User: The target is a GCN5-related N-acetyltransferase from Exiguobacterium.

Target sequence: MEIRIIQAPEVISLRHEVLRPNQPIEMCTYPDDQREGTFHLGGIKDGHIVAVGTFIQRSHETYPELTYQLRGMATSPAVRGEGYGKALLEEARNRLKAQGADGWWCNARLVAVPFYERLGLTVASESFEIEGIGPHHIMVDRF

Starting minibinder: MTQDELARAVARILVGYFDEISRASKLGPGRMQERLREIFPRFRAEVFERLGADSSPELARRVEATVRELFREAILAFIYGELGLRQ

Structure prediction before any mutation:
């Protein structure tokens, strides 16, 4: 299974296809994609990007020691269940540990919590709701 | 104007708010919600003005629905970024 650094433009197509297939492409270009310290990982199968993840250098105000935000995870349905999500996060964890980072955080919808828990993140906050989108938690992975 | 054309026009205006929305992701929940509630009316007002949405009740209804849909999608994309896990 091949996981490698990819460039910001390379994440767009899979984000659109998987995350926002019915929205304008502008909704898939995130403002932090080219922020200093940000990197992107891609899962590669048969020369094609089949999974993407984005790791933004940004500290959470409540957990300032966690200097990276996980965002933009998308996996092609064609490789569902093949472990690309897990492999992406393991590669990111290894890279960030090597750089001396202490961990990462994300804002997770309640429905996504079991997915992140299987990948080693833990719930760090009480439940909250924003703008009627439903219950959320801050989830963290401390190295 | 088709729905696709309307969505693109609204999205192009929303681009100017992407950074504010994304930066709200680092705030605690109460401050995050307050920030988003400050952003939305400005975005909505700009869309209504630039598209002339108050020129007819039908256009106003379509624009309102589109504004709310795309702002919700921006929250999902830029604050959470986790919908692609196919729940």
């Amino acid at each position: 299974m091949e996981i490698r650094i990819i460039q910001a433009p390379e994440v767009i197509s899979l984000r659109h296809e998987v995350l926002r297939p019915n929205q304008p492409i502008e909704m898939c270009t995130y403002p932090d994609d080219q922020r200093e310290g940000t990197f992107h990982l891609g899962g590669i199968k048969d020369g094609h990007i089949v999974a993407v993840g984005t790791f933004i250098q940004r500290s959470h105000e409540t957990y300032p020691e966690l200097t990276y935000q996980l965002r933009g995870m998308a996996t092609s349905p064609a490789v569902r269940g093949e472990g690309y999500g897990k492999a992406l996060l393991e590669e990111a964890r290894n890279r960030l540990k090597a750089q001396g980072a202490d961990g990462w955080w994300c804002n997770a919808r309640l429905v996504a919590v079991p997915f992140y828990e299987r990948l080693g993140l833990t719930v760090a906050s009480e439940s909250f709701e924003i703008e009627g989108i439903g219950p959320h938690h801050i989830m963290v992975d401390r190295f | 104007m088709t729905q696709d054309e309307l969505a693109r026009a609204v999205a192009r205006i929303l681009v100017g708010y992407f950074d504010e929305i994304s930066r709200a992701s680092k705030l605690g929940p109460g401050r995050m919600q307050e920030r988003l509630r400050e952003i939305f009316p400005r975005f909505r007002a700009e869309v209504f003005e630039r598209l002339g949405a108050d020129s007819s009740p039908e256009l106003a209804r379509r624009v309102e629905a589109t504004v709310r849909e795309l702002f919700r999608e921006a929250i999902l994309a830029f604050i959470y970024g986790e919908l692609g896990l196919r729940q």

Reply: Every structure and binding outcome here comes from computation, not from measurement.

User: The first mutant has glutamate in place of the binder's Ser22, in helix 1, and methionine in place of loop residue Glu82. Ser22 hydrogen-bonds to the target's Asp32, Arg58 and Arg71, and Glu82 to its Tyr116. Does predicted binding rise?

Reply: No, it falls sharply, with no reliable pose. Glutamate may be repelled by the target's Asp32, and methionine is a poor hydrogen-bond partner. Either could be responsible.

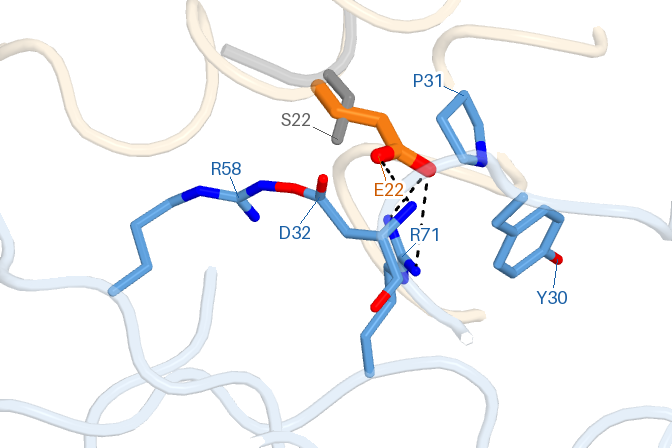
Glutamate in place of Ser22 near Asp32, Arg58 and Arg71, with the old side chain gray, the new one orange and target residues blue. Dashes in these pictures mark polar contacts in a single prediction; some don't hold up in repeat predictions, and the text doesn't count them.

User: Take histidine in place of Ser25 and glutamine in place of Lys26, where helix 1 ends. Ser25 hydrogen-bonds to the target's Gln69 and Asn107; Lys26 lies against its Arg58 and Trp105. Is the prediction better, worse or a tie?

Reply: Worse, and the pose is uncertain. A ring may not fit where the small serine sat.

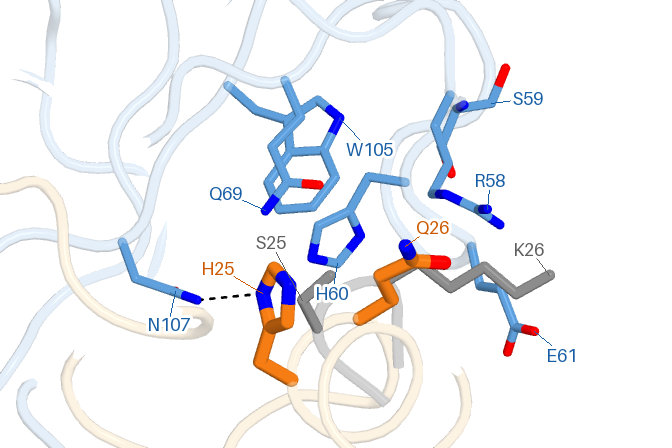
Histidine at 25 and glutamine at 26, with the target's Arg58, Gln69, Trp105 and Asn107.

User: Suppose tyrosine goes in place of Arg31, in helix 2, and arginine in place of Leu85, in the tail. Arg31 forms a salt bridge with the target's Glu61, and Leu85 touches its Phe115. What happens?

Reply: Binding would probably weaken, and no dependable pose emerges. Losing the charge pair could hurt, as could putting a charge in a nonpolar spot.

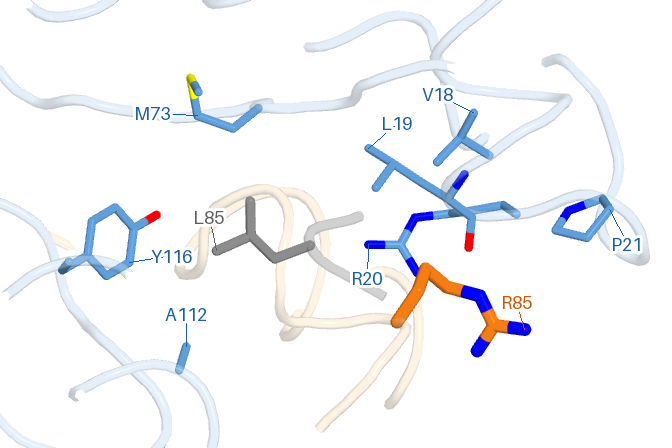
Arginine in place of Leu85, overlaid on the earlier pose near the target's Val18, Leu19 and Met73.

User: Do phenylalanine in place of Met32, in helix 2, and serine in place of the tail's Gly84 strengthen the modelled hold? Met32 rests on the target's Ile130; Gly84 grazes its Val18, Leu19 and Met73.

Reply: No, predicted binding gets weaker, with no trustworthy placement. Both add bulk, so crowding is possible at either site.

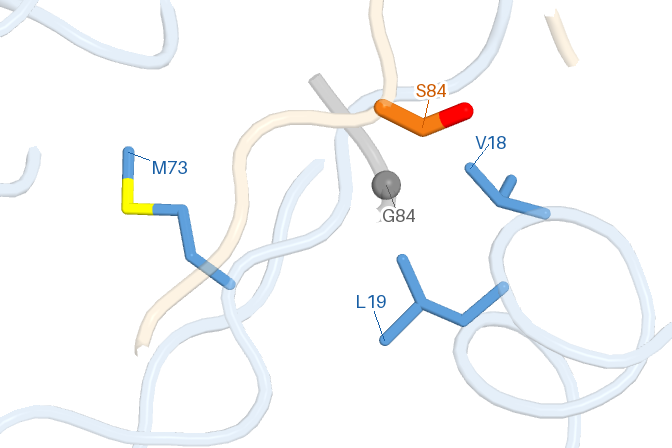
Serine in place of Gly84, beside the target's Val18, Leu19 and Met73.

User: Glutamine in place of Lys26 returns, with leucine in place of Ala74, which skims the target's Met27 from helix 3. Does computed binding rise?

Reply: No, it stays flat, so the starting sequence remains the working design. Gln26 keeps lysine's contacts and adds a hydrogen bond to the target's Arg58, while Leu74 meets its Met27. Since glutamine is tolerated here, His25 is the likelier cause of the earlier loss.

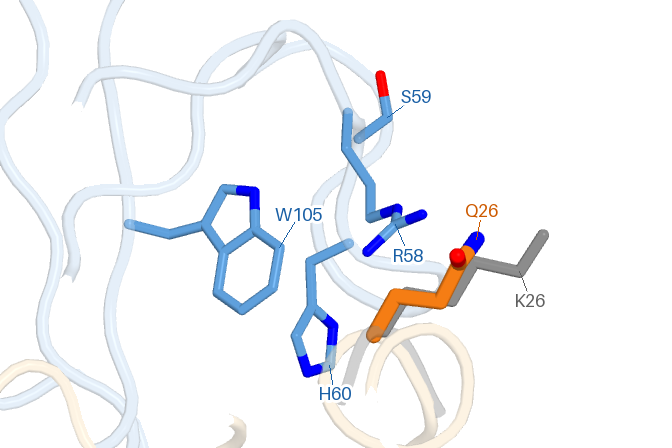
Glutamine in place of Lys26, near the target's Arg58 and Trp105.

User: In helix 3, take glutamine in place of Glu73 and histidine in place of Phe78. Glu73 pairs with the target's Arg20; Phe78 sits against its Tyr30 and Pro31. Better, worse or tied in the prediction?

Reply: Better, and this becomes the working design. Gln73 trades the salt bridge for hydrogen bonds to Arg20. His78 keeps the target's Tyr30 and a backbone hydrogen bond with its Arg71, but leaves Pro31. A smaller, polar ring may suit this partly polar site, though the credit cannot be divided.

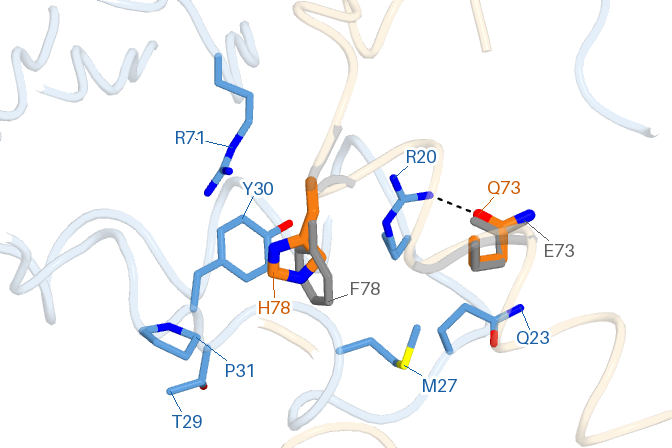
Glutamine at 73 and histidine at 78, with the target's Arg20, Gln23, Tyr30 and Arg71.

User: What would alanine in place of loop residue Gly28 and phenylalanine in place of Leu85 do? Gly28 makes a backbone hydrogen bond with the target's Glu61, and Leu85 now only brushes its Thr75.

Reply: Binding would likely improve, and both join the working design. Ala28 keeps the bond, and Phe85 reaches the target's Thr75 and Phe115. Alanine may steady the loop, or the ring may cover more nonpolar surface.

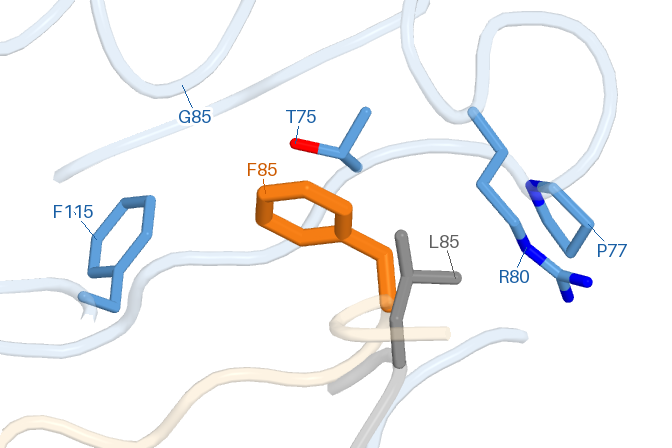
Phenylalanine in place of Leu85, near the target's Thr75 and Phe115.

User: Do arginine in place of Leu76, in helix 3, and lysine in place of the tail's Leu83 tighten predicted binding? Leu76 contacts the target's Arg109 and Ile133, and Leu83 its Ala112 and Phe115.

Reply: No, it stays roughly where it was. Arg76 puts like charge near Arg109, and Lys83 retains only Phe115. New binder contacts with the target's Ile130 may compensate.

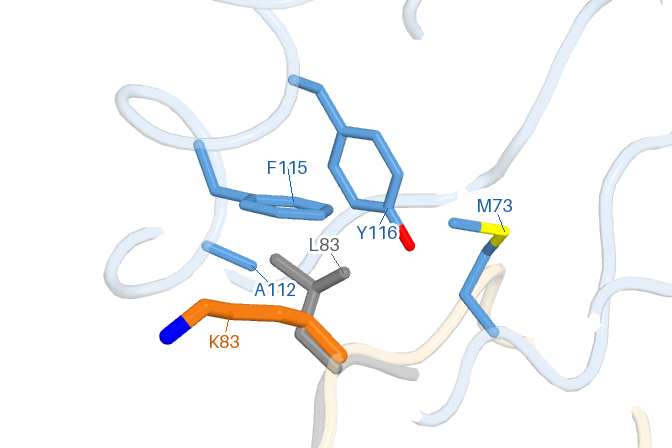
Lysine in place of Leu83, near the target's Ala112, Phe115 and Tyr116.

User: Consider tyrosine in place of Arg12, in helix 1, and tryptophan in place of Pro29, in helix 2. Arg12 forms a salt bridge with the target's Glu26; Pro29 nestles against its Phe128 and Ile138. Does modelled binding rise?

Reply: No, it drops steeply, and the pose becomes unreliable. The charge pair is gone, and tryptophan may be too large for proline's spot.

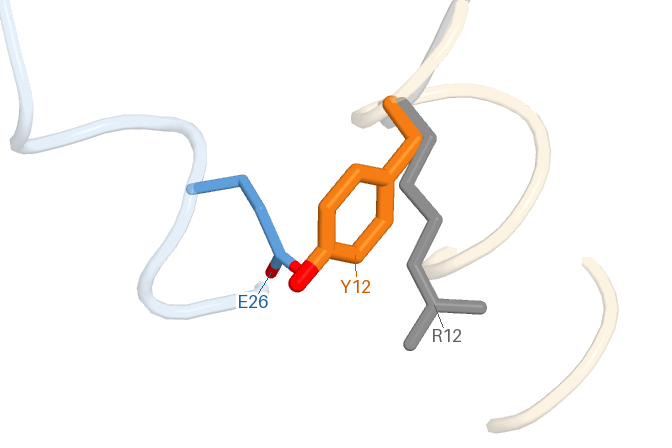
Tyrosine in place of Arg12, overlaid on the earlier pose beside the target's Glu26.

User: How is tyrosine in place of Pro29 predicted to rate, with phenylalanine in place of His78, the ring against the target's Tyr30?

Reply: Much worse. Tyr29 touches the target's Phe128 and hydrogen-bonds to its Glu129 backbone, but loses Ile138. Phe78 regains the target's Pro31. Both mutants with a large ring at 29 fare badly, suggesting proline fits better, though this one also undoes part of an earlier gain.

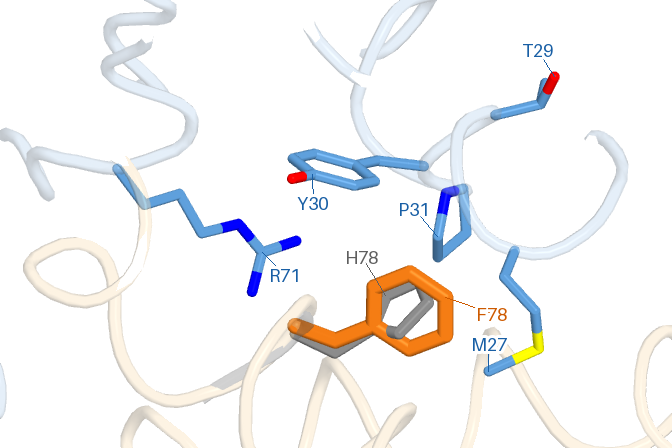
Phenylalanine in place of His78, near the target's Tyr30, Pro31 and Arg71.

User: Suppose the tail gets proline in place of Leu83 and leucine in place of Phe85, both currently touching the target's Phe115. What is expected?

Reply: Probably little change. Pro83 adds the target's Tyr116, while Leu85 keeps only its Thr75. The gain and loss may cancel.

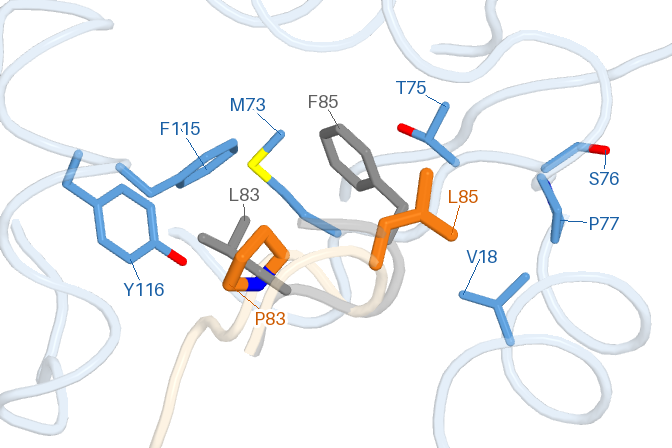
Proline at 83 and leucine at 85, with the target's Thr75, Phe115 and Tyr116.

User: Do tryptophan in place of Asp19, in helix 1, and threonine in place of Leu36, in helix 2, strengthen computed binding? Asp19 sits near the target's like-charged Asp32, and Leu36 leans on its Ile130.

Reply: No, it holds about level. Trp19 hardly reaches the target's Pro31, and Thr36 still meets Ile130. Removing the like charge brings no evident benefit in this pairing.

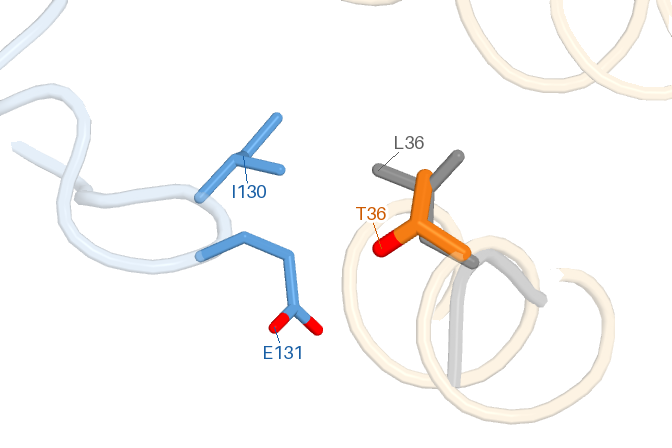
Threonine in place of Leu36, beside the target's Ile130 and Glu131.

User: Take lysine in place of Arg31, which both leans on and pairs with the target's Glu61, and serine in place of Glu69, which grazes its Gln23 from helix 3. Does predicted binding rise?

Reply: No, it falls. Lys31 keeps the salt bridge but loses the close packing, and Ser69 makes no lasting contact. Arginine's broad head may matter beyond its charge, though neither mutant at 31 isolates it.

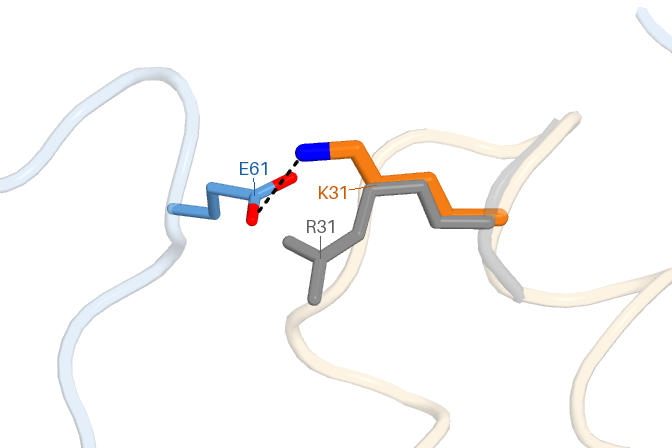
Lysine in place of Arg31, with the target's Glu61.

User: In helix 3, take phenylalanine in place of Arg72, which touches the target's Ile133, and leucine in place of Ile79, which presses on its Asn107. Better, worse or a tie in the model?

Reply: Far worse. Phe72 still touches Ile133, and Leu79 keeps a backbone hydrogen bond with Asn107 but no longer fits against it. Isoleucine's shape may matter, yet these modest shifts hardly explain so large a drop.

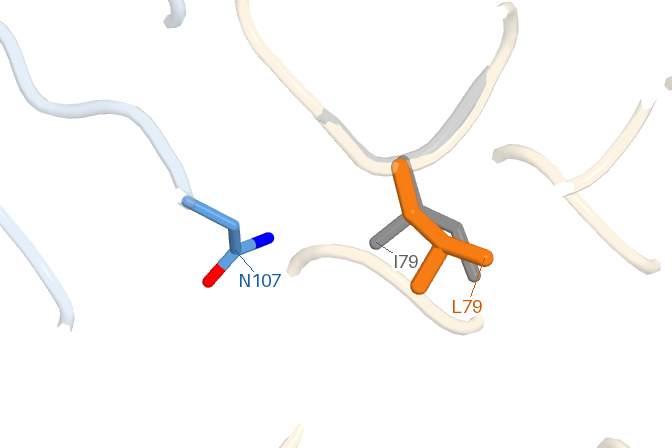
Leucine in place of Ile79, beside the target's Asn107.

User: What would proline in place of Lys26 and isoleucine in place of Leu83 do? Lys26 lies on the target's Arg58 and Trp105, and Leu83 on its Ala112 and Phe115.

Reply: Binding would likely improve, and this becomes the working design. Pro26 keeps those contacts and a backbone bond with the target's Glu61; Ile83 adds its Tyr116. Proline may stiffen the loop. Pro83 also reached Tyr116 in a mutant that tied, so that contact may not explain the gain.

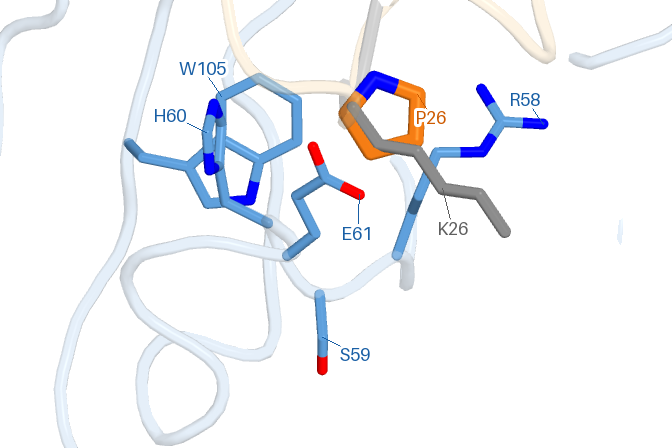
Proline in place of Lys26, near the target's Arg58, Glu61 and Trp105.

User: Do tryptophan in place of Val15, in helix 1, and tryptophan in place of His78 strengthen the predicted hold? Val15 just brushes the target's Glu26, and His78 still sits against its Tyr30.

Reply: No, it gets much weaker, with no credible pose. Either bulky ring could crowd the interface.

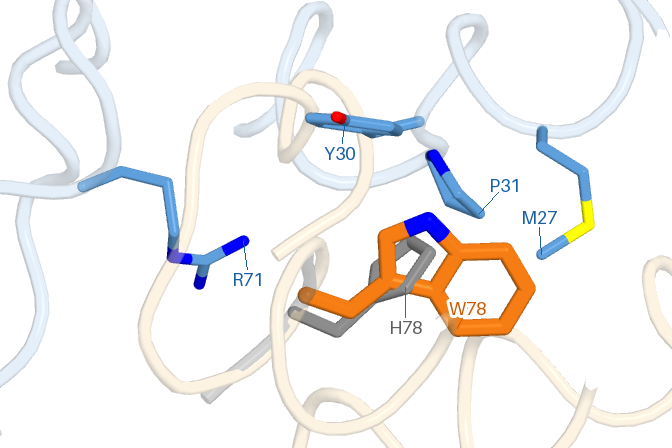
Tryptophan in place of His78, overlaid on the earlier pose near the target's Tyr30, Pro31 and Arg71.

User: Which design comes out best?

Reply: The one carrying Pro26, Ala28, Gln73, His78, Ile83 and Phe85. It is predicted to bind far better than the start, with a confidently modelled interface, although Phe85 no longer shows a clear contact.

Final sequence: MTQDELARAVARILVGYFDEISRASPLAPGRMQERLREIFPRFRAEVFERLGADSSPELARRVEATVRELFRQAILAHIYGEIGFRQ

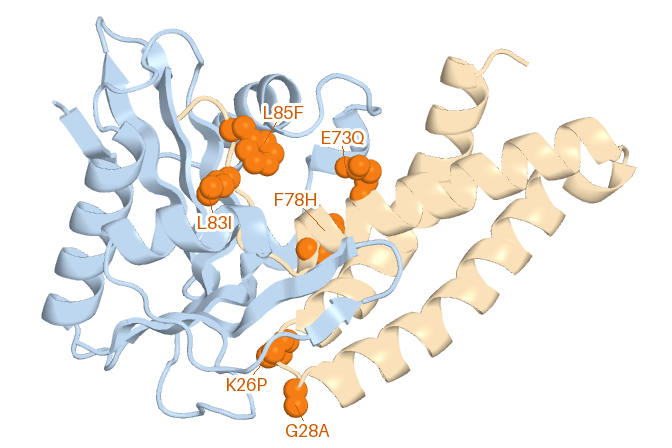
The final complex, with the target pale blue, the binder pale orange and the changed side chains as orange spheres.

User: What does this target want from a binder?

Reply: Helix 3 and the tail carry much of the interface. The predictions favor binder Gln73 at the target's Arg20, His78 at its Tyr30, Ile79 at its Asn107, and a nonpolar residue at 83 against its Ala112, Phe115 and Tyr116. Binder residues 81, 82 and 84 add backbone hydrogen bonds to target strands, with glycine retained at 81 and 84.

Elsewhere they favor small serines at binder positions 22 and 25, compact Pro26, Ala28 and Pro29 around the first loop, and arginines at 12 and 31 facing the target's Glu26 and Glu61. They disfavor large rings at 29 and 78, and shedding those arginines. Because replacements always come in pairs, each single-position preference remains an inference.